A review of minibinder designs against Moraxella atlantae phosphoserine phosphatase

The target, phosphoserine phosphatase from Moraxella atlantae: MKKMAFIDMEGVLIPEIWPYLADCLGLEALKVTTRDIPDYQALMKTRIDCLKNNQIDFQTVRNFVDKLHPLMNANKFVQSLKDKNYEVNIVSDSFYQLLGGFFIELNIIPSSAYCHHLVIDAEGFISSVEYTRTQGKHETVNALLNRSVHSIAVGDAFNDFSMLQAVSEGFLFSPSDTVKKLAPDTIQVVHQYNDILLALN

The starting design, a minibinder of 73 residues: SLEDEYEEAKSFFESIDFGGDYKDDAKKFYKMYYDVYNKIIAALNSENATEENAKLLKKLFELFPAFQEELAQ

The predicted pose of the binder on its target:
């Protein structure tokens, strides 16, 4: 009988990619978040349009992202979960085309990651997103859960709430004040990986 | 051609020493794999959709499990 962990990438194991890209490219429009545009599909359309209008192709985006590394102690956190016999699964609204280096650095097999795909046009620009979920991260979690399995989830943002509520113990990692204020009472707010590890057997 | 890029990615994968310091090579293969993937999907979404490109996508998908098996070691 297996214990399962469902872990977000951005804001939990790695930096947030879009604010970083905004700084690298000098494009303030890329700093928009779900606080500004709550509809994730609309947010991504805004980001894609911004890149295209400024002639920033996918290779340029990936080259900047490849310079990022996991957050301090993220590798140790993933290993600690494995040492406690948790199967580690990534559930992210980011993209396979951008996350590969992080999977390898974190010793996460890509088949244990559940992300979206970027669609790249013939000119090399990001043109759209192929979404793998229609309702939220809970779809992925519910498809993988066995009812006899103890499960945890870790996220940091509004789009993680459905996942955090679908598991045995949901952890909200270093949330913004706005996210923290709106978090369901059943979700445990934490500020460092060790807080999560100490809550587990 | 896309077939040539596939063969280049496959040959590169086969050259990786997973017993050594493999992570930089693994990251390079991951990028090569998705470069081919992205181009095939672009072709399949365009007026250049062909049975040959669909078959190439299937070949590409068959390559990735071997890579993941090595990473699991």
């Amino acid at each position: 009988m297996k214990k399962m962990a469902f872990i977000d990438m951005e804001g939990v194991l790695i930096p947030e990619i879009w604010p970083y890209l905004a700084d690298c490219l000098g494009l303030e429009a890329l700093k928009v978040t779900t606080r500004d545009i709550p509809d994730y599909q609309a947010l991504m359309k805004t980001r894609i349009d911004c890149l295209k209008n400024n002639q920033i192709d996918f290779q340029t985006v990936r080259n900047f992202v490849d310079k990022l590394h996991p957050l301090m102690n993220a590798n140790k956190f993933v290993q600690s979960l494995k040492d406690k016999n948790y199967e580690v699964n990534i559930v992210s609204d980011s993209f396979y085309q951008l996350l590969g280096g992080f999977f390898i650095e974190l010793n996460i097999i890509p088949s244990s990651a559940y992300c979206h795909h970027l669609v790249i046009d013939a000119e090399g620009f990001i043109s759209s997103v192929e979404y793998t979920r229609t309702q939220g991260k809970h779809e992925t979690v519910n498809a993988l859960l066995n009812r006899s399995v103890h499960s945890i989830a870790v996220g940091d943002a509004f789009n993680d709430f459905s996942m955090l509520q679908a598991v045995s113990e949901g952890f909200l990692f270093s949330p913004s004040d706005t996210v923290k204020k709106l978090a369901p009472d059943t979700i445990q707010v934490v500020h460092q990986y060790n807080d999560i590890l100490l809550a587990l057997n | 051609s896309l077939e040539d890029e596939y063969e280049e990615a496959k040959s590169f994968f086969e050259s990786i020493d997973f017993g050594g310091d493999y992570k930089d090579d693994a990251k390079k293969f991951y990028k090569m794999y998705y470069d081919v993937y992205n181009k095939i999907i672009a072709a399949l979404n365009s007026e250049n959709a062909t049975e040959e490109n669909a078959k190439l996508l299937k070949k590409l998908f068959e390559l990735f499990p071997a890579f993941q098996e090595e990473l699991a070691q």

The site was mostly helical. The target's Tyr96, Gly100, Gly101, Phe103 and Ile104 formed a largely nonpolar surface beside a loop carrying Asn107, Ile109, Pro110 and Ser111. Its Arg62, Asp66 and Glu105 supplied charges, and a strand presented His117 and Ile120. The binder began with its second helix across most of this site and its third helix against the loop.

All structures and binding changes here are computational predictions, not observations. Each design was made from and compared with the reference, meaning the best design so far, initially the starting sequence.

The first design, Ala26→Tyr + Ala42→Phe, was far inferior by the score. The binder's Ala26 had rested against the target's Ile104, while Ala42 only grazed the target's Ile120, Asp121 and Ala122. The model could not place the variant reliably, so its new contacts were unknown. An aromatic ring may have been too large for a space that held a methyl group, but either change could have been responsible.

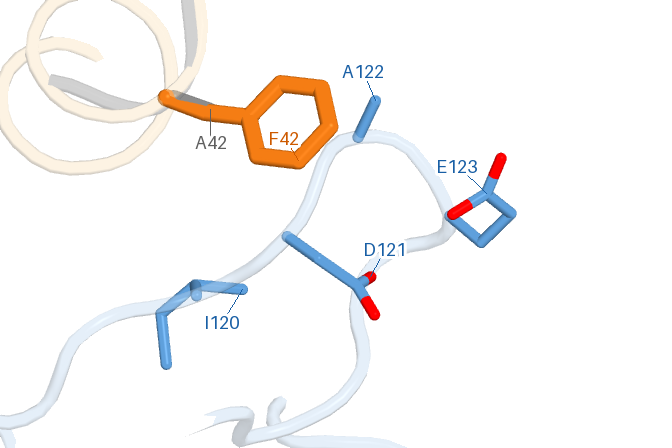
Ala42→Phe laid onto the reference pose near the target's Ile120, Asp121 and Ala122, with the old side chain gray, the new one orange and target residues blue. Throughout, dashed lines are the polar contacts of just the one model drawn; a bond that most other predictions lack is treated as absent in the text.

Gln68→Asn, in the third helix, was predicted to stabilize the complex and became the reference. The glutamine had lain against the target's Ile109, Pro110 and Ser111 and hydrogen-bonded to the backbone of Ser111. Asparagine gave up the Pro110 contact, kept the rest and added a second hydrogen bond to Ser111. Being one methylene shorter, it probably held its amide at a better distance from the serine, with less flexibility to lose on binding.

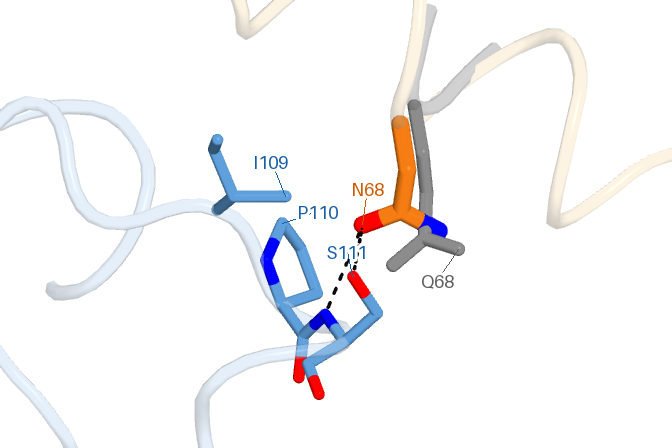
Gln68→Asn beside the target's Ile109, Pro110 and Ser111.

With Ala26→Ile + Lys31→Tyr + Asn38→Ala + Ala72→Gln, the binder was much less likely to bind, by the model. In the reference, Lys31 touched the target's Arg62 and formed a salt bridge with its Asp66, and Asn38 hydrogen-bonded to the target's Gln97 while touching its Ile120. Ala26 and Ala72 met the target's Ile104 and Ile109, respectively. No dependable pose emerged. Tyrosine lacks the charge for that salt bridge and alanine lacks the amide for that hydrogen bond, though crowding at either enlarged alanine could also have contributed.

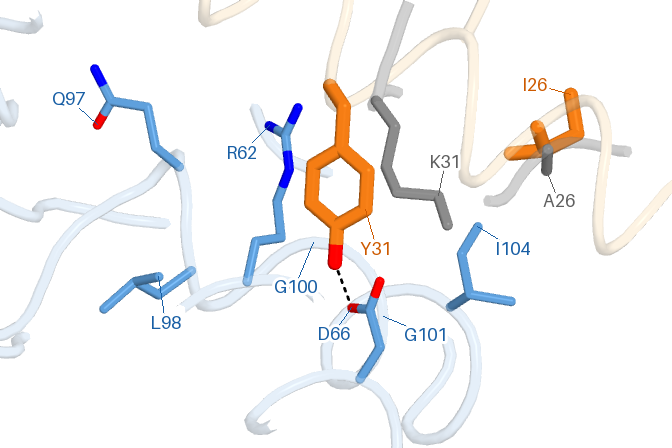
Lys31→Tyr and Ala26→Ile, with target residues including Arg62, Asp66 and Ile104.

Tyr37→Arg + Asn38→Asp was predicted to destabilize the complex greatly. The binder's Tyr37 had leaned on the target's His117, next to the hydrogen bond between Asn38 and the target's Gln97. The variant's placement was uncertain. Both changes put charges where neutral side chains had met the target, and the cost of stripping water from them may have gone unrepaid. Aspartate also cannot donate a hydrogen bond as asparagine can.

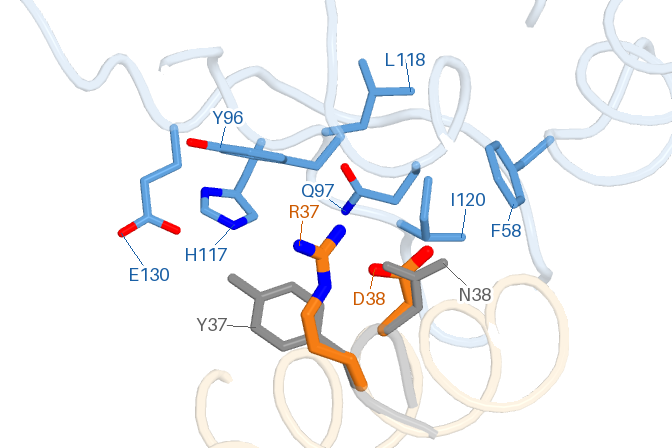
Tyr37→Arg and Asn38→Asp overlaid on the reference pose, near the target's Gln97, His117 and Ile120.

The single change Tyr30→Phe gave a design far inferior by the score. The binder's Tyr30 had nestled among the target's Tyr96, Gly100, Phe103 and Pro110 and made a hydrogen bond to the backbone of Tyr96. Phenylalanine keeps the ring and lacks only the hydroxyl, yet the model no longer settled on a binding mode. This suggested that the hydroxyl anchored the ring and satisfied a target backbone group that would otherwise be covered without a partner.

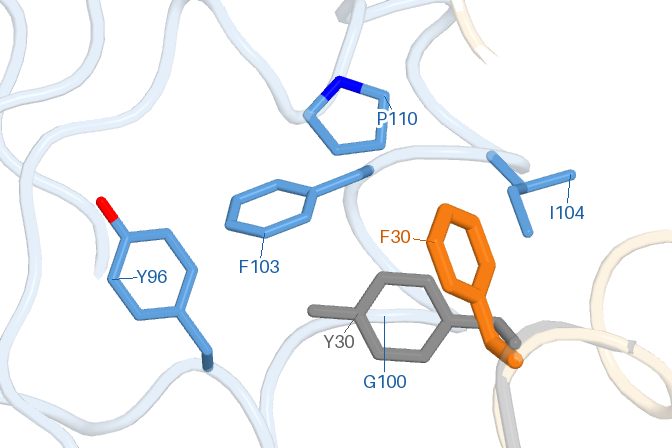
Tyr30→Phe superimposed on the reference pose among the target's Tyr96, Gly100, Phe103, Ile104 and Pro110.

Asp35→Glu + Ala42→Val made binding much less likely, by the model. The binder's Asp35 had formed a salt bridge with the target's Arg62, and Ala42 sat at the edge of the site. No trustworthy contacts could be read for the replacements. Glutamate keeps the charge but reaches farther, which may have spoiled the pairing, while valine branches close to the backbone and suits a helix less well than alanine. The two effects could not be separated.

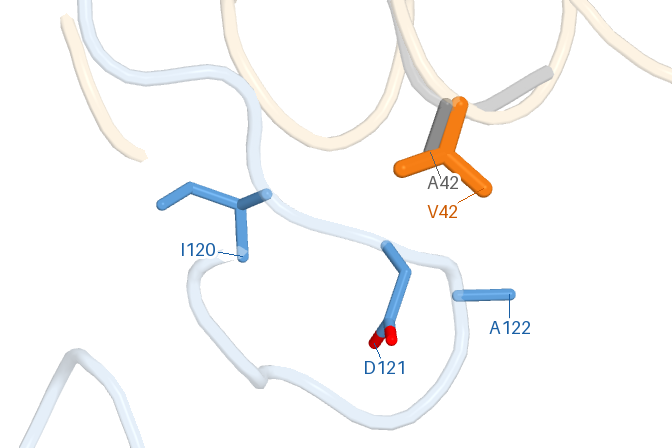
Ala42→Val laid onto the reference pose by the target's Ile120, Asp121 and Ala122.

For Lys23→Glu + Tyr30→Leu, the prediction was a strongly destabilized complex. The binder's Lys23 had lain along the target's Ile104, with hydrogen bonds to that residue's backbone and to the target's Asn107. The variant had no reliable pose. Glutamate cannot replace lysine as a donor and might be repelled by the target's Glu105. Leucine at position 30 removed both ring and hydroxyl, which could have sufficed, given the phenylalanine result.

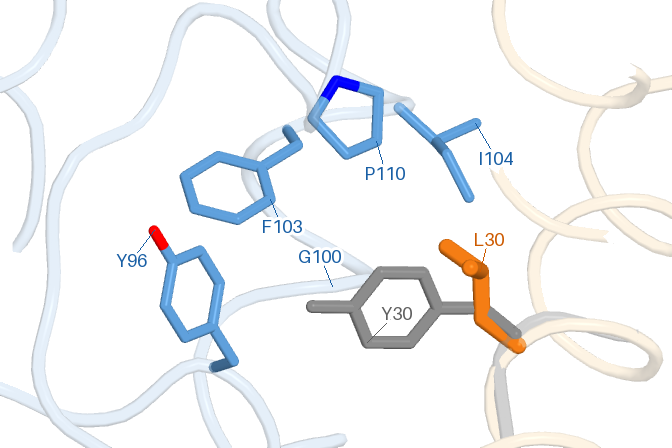
Tyr30→Leu overlaid on the reference pose, with the target's Tyr96, Gly100, Phe103, Ile104 and Pro110.

Asn38→Asp + Phe64→Arg + Asn68→Leu + Ala72→Arg was inferior by the score, by a wide margin. The binder's Phe64 and Ala72 had covered the target's Pro110 and Ile109, nonpolar residues that offer no partner for arginine's charge. Leucine could not reproduce the hydrogen bonds from Asn68 to the target's Ser111, and aspartate again replaced the amide facing the target's Gln97. With the bound arrangement unresolved, any of these could have explained the loss.

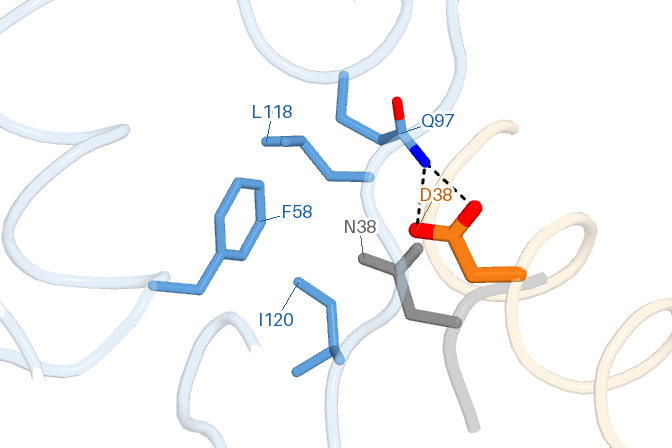
Asn38→Asp with the target's Phe58, Gln97, Leu118 and Ile120.

Asp35→Arg alone left the binder far less likely to bind, by the model. It replaced the negative partner of the target's Arg62 with another positive charge, and no convincing complex was found. The simplest inference was that an attraction had become a repulsion, although the greater length of arginine may also have mattered.

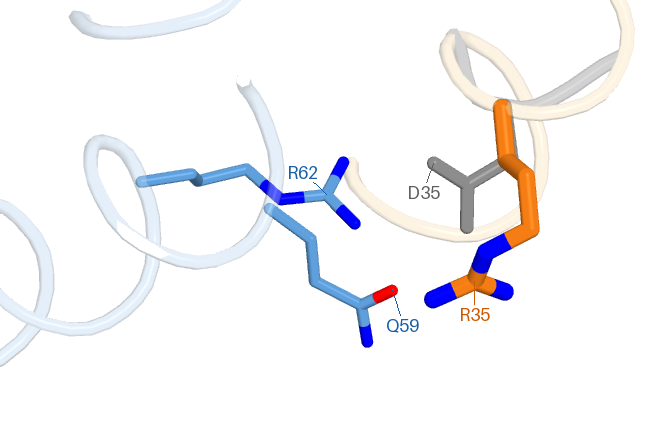
Asp35→Arg superimposed on the reference pose near the target's Gln59 and Arg62.

Tyr30→Phe + Phe67→Asp was predicted to destabilize the complex severely. The binder again lost the hydroxyl that bonded to the backbone of the target's Tyr96, and again could not be placed with confidence. Its Phe67 had only brushed the target's Ile104 and Pro110. A charge there might have disturbed the binder's own packing, but Tyr30→Phe had already caused a large loss alone, so little could be learned about position 67.

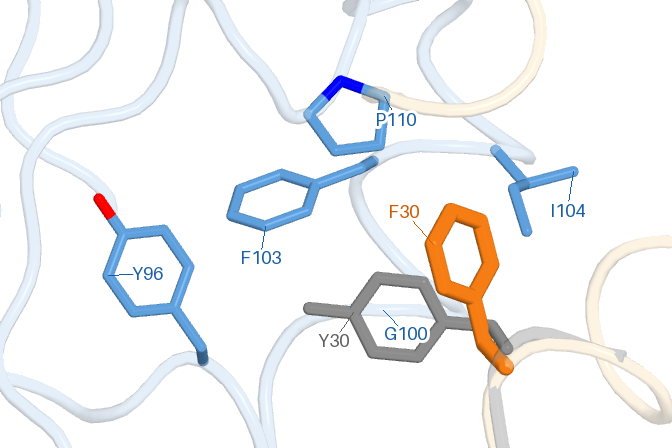
Tyr30→Phe from this paired change, laid onto the reference pose by the target's Tyr96, Gly100, Phe103, Ile104 and Pro110.

Lys23→Leu + Asp35→Phe came out far inferior by the score. These nonpolar side chains could make neither the hydrogen bonds from Lys23 to the target's Ile104 backbone and Asn107 nor the salt bridge from Asp35 to its Arg62. The pose was uncertain, but added hydrophobic surface apparently did not make up for the polar pairings removed.

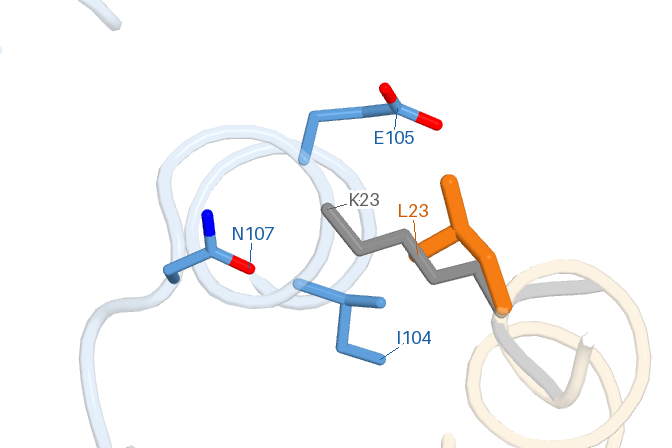
Lys23→Leu overlaid on the reference pose beside the target's Ile104, Glu105 and Asn107.

Tyr37→Trp + Ala42→Ile was about level with the reference by the score and was not kept. Tryptophan lay against the target's His117 as tyrosine had, and isoleucine made firmer contact with the target's Asp121 and Ala122. The binder's Asn38 traded its hydrogen bond to the target's Gln97 for one to the Ile120 backbone, and Asn68 lost one bond to the target's Ser111. Gains and losses may have cancelled. Tolerance of a branched residue at 42 also hinted that glutamate had been the greater problem in Asp35→Glu + Ala42→Val.

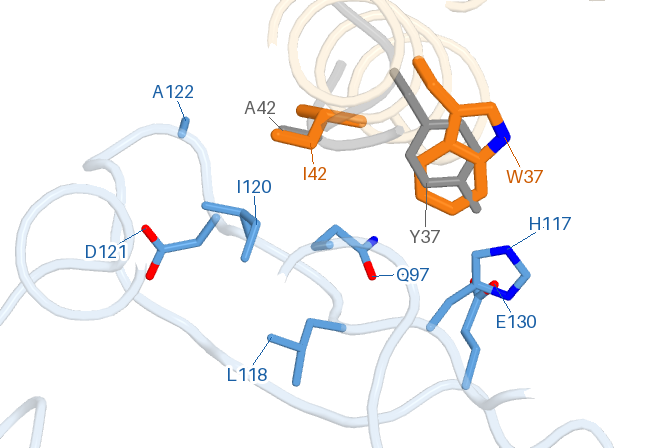
Tyr37→Trp and Ala42→Ile, with target residues including Gln97, His117, Ile120, Asp121 and Ala122.

Ala42→Leu + Phe61→Lys was superior by the score, and both changes joined Asn68 in the reference. Leucine settled against the target's Asp121 and Ala122, which alanine had scarcely reached, although the binder's Asn68 lost its second hydrogen bond to the target's Ser111. Neither residue at position 61 made lasting contact with the target. Better coverage of the site's edge was a plausible cause, but isoleucine had reached the same residues without a net gain, and Lys61 could have acted through the binder's fold.

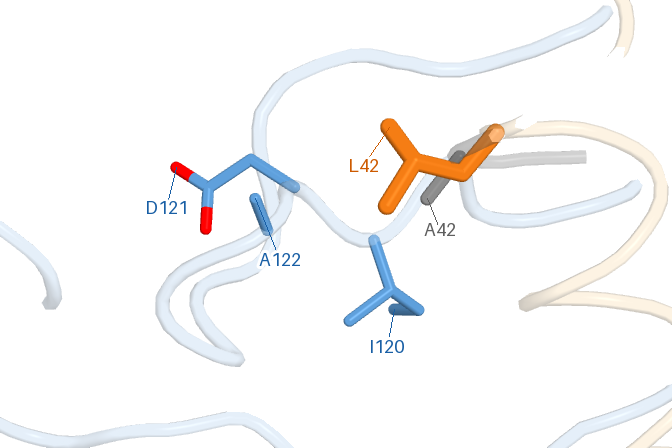
Ala42→Leu next to the target's Ile120, Asp121 and Ala122.

Phe18→Trp + Lys28→Glu left the binder about as likely to bind, by the model, and the reference stood. Position 18 lay in a binder loop and position 28 in the second helix, and neither engaged the target consistently before or after. That probably explained why a larger ring and a reversed charge were tolerated together.

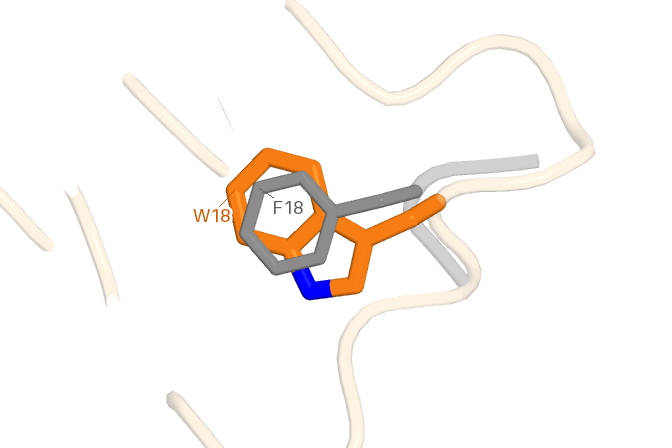
Phe18→Trp, with no target residue near enough to be drawn.

Ala26→Leu + Asp35→Glu + Tyr37→Met + Asn68→Val was predicted to destabilize the complex greatly. The original residues had met the target's Ile104, Arg62, His117 and the loop around Ser111, respectively, and their replacements could not be located reliably. Valine has no side-chain group for hydrogen bonding, and methionine lacks the ring shared by tyrosine and tryptophan. A larger residue at 26 and glutamate at 35 had both appeared in earlier losses, though never alone.

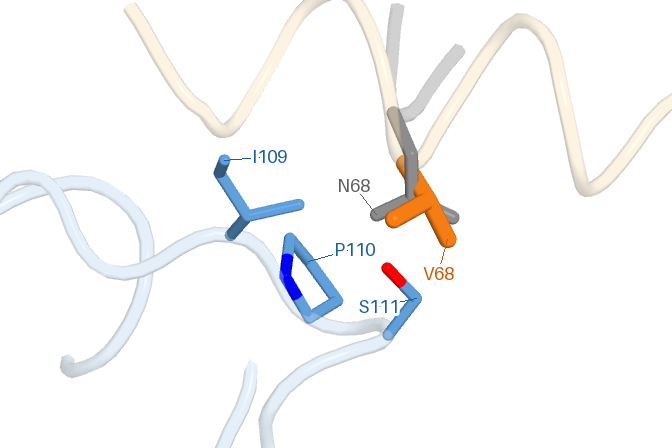
Asn68→Val superimposed on the reference pose by the target's Ile109, Pro110 and Ser111.

With Glu8→Asp + Glu47→Pro + Glu62→Ala + Pro65→Gly, the binder was more likely to bind, by the model, and all four changes entered the reference. None of these positions held a steady target contact before or after: 8 lay in the first helix, 47 in a loop, and 62 and 65 in the third helix. Elsewhere, the binder's Asn68 regained its second hydrogen bond to the target's Ser111, and Leu71 added a contact with the target's Ile104. Removing a helical proline may have let the third helix sit better, or the new proline may have stiffened the loop, but the contacts did not identify a cause.

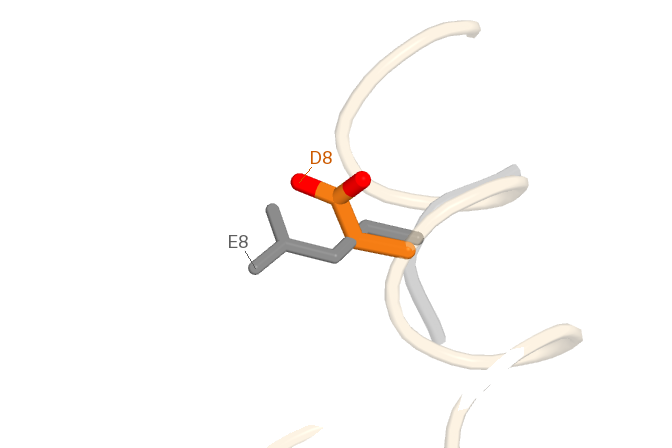
Glu8→Asp, with no target residue close enough to appear.

Lys23→Arg + Tyr30→Arg + Tyr34→Leu + Phe67→Ile was far inferior by the score. In this reference, Lys23 touched the target's Ile104 and hydrogen-bonded to its Asn107 and the backbone of its Glu105. The binder's Tyr30 retained its original contacts, Tyr34 lay over the target's Tyr96 and Gln97, and Phe67 remained marginal. The model found no dependable arrangement for the variant. Losing both tyrosines around the target's Tyr96, while bringing a charge onto nonpolar surface, was a likely explanation, though no change was isolated.

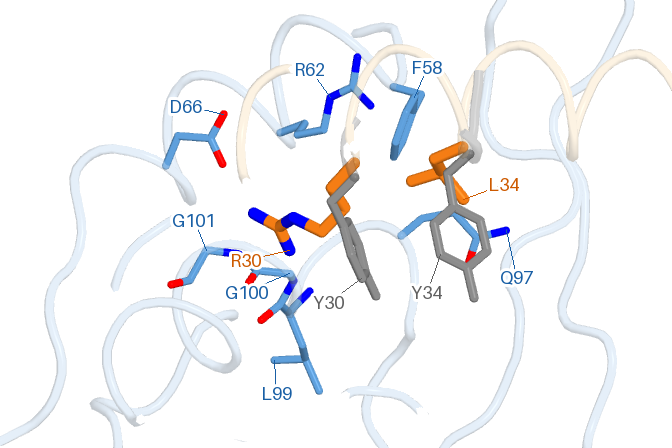
Tyr30→Arg and Tyr34→Leu laid onto the reference pose, with target residues including Phe58, Arg62, Gln97 and Gly100.

The best design overall carried Glu8→Asp + Ala42→Leu + Glu47→Pro + Phe61→Lys + Glu62→Ala + Pro65→Gly + Gln68→Asn. It was far superior to the start by the score, and its interface was predicted with confidence.

Its sequence: SLEDEYEDAKSFFESIDFGGDYKDDAKKFYKMYYDVYNKIILALNSPNATEENAKLLKKLKALFGAFNEELAQ

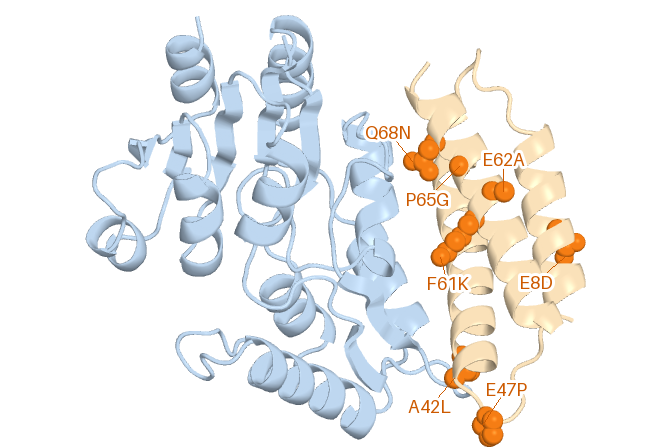
The whole final complex, with the target pale blue, the binder pale orange and the side chains that differ from the start as orange spheres.

The predictions favored a binder whose second helix kept its close fit to the target. The clearest preferences, each backed by a single change, were tyrosine at 30, with a hydroxyl for the backbone of the target's Tyr96, and aspartate at 35, opposite the target's Arg62. On the third helix, asparagine at 68 was preferred to glutamine beside the target's Ser111. Combined changes gave weaker support for keeping lysines at 23 and 31, a small residue at 26, aromatic rings at 34, 37 and 64, a neutral amide at 38 and alanine at 72. The binder's Lys27, paired with the target's Glu105, and its Leu71 also contributed contacts but were never varied.

The model disfavored designs that removed the hydroxyl at 30, replaced the aspartate at 35, enlarged position 26 or put charges against the target's Ile109 and Pro110. It left room for a larger aliphatic residue such as leucine at 42, on the edge of the site, and for changes away from the interface that preserved the central contacts.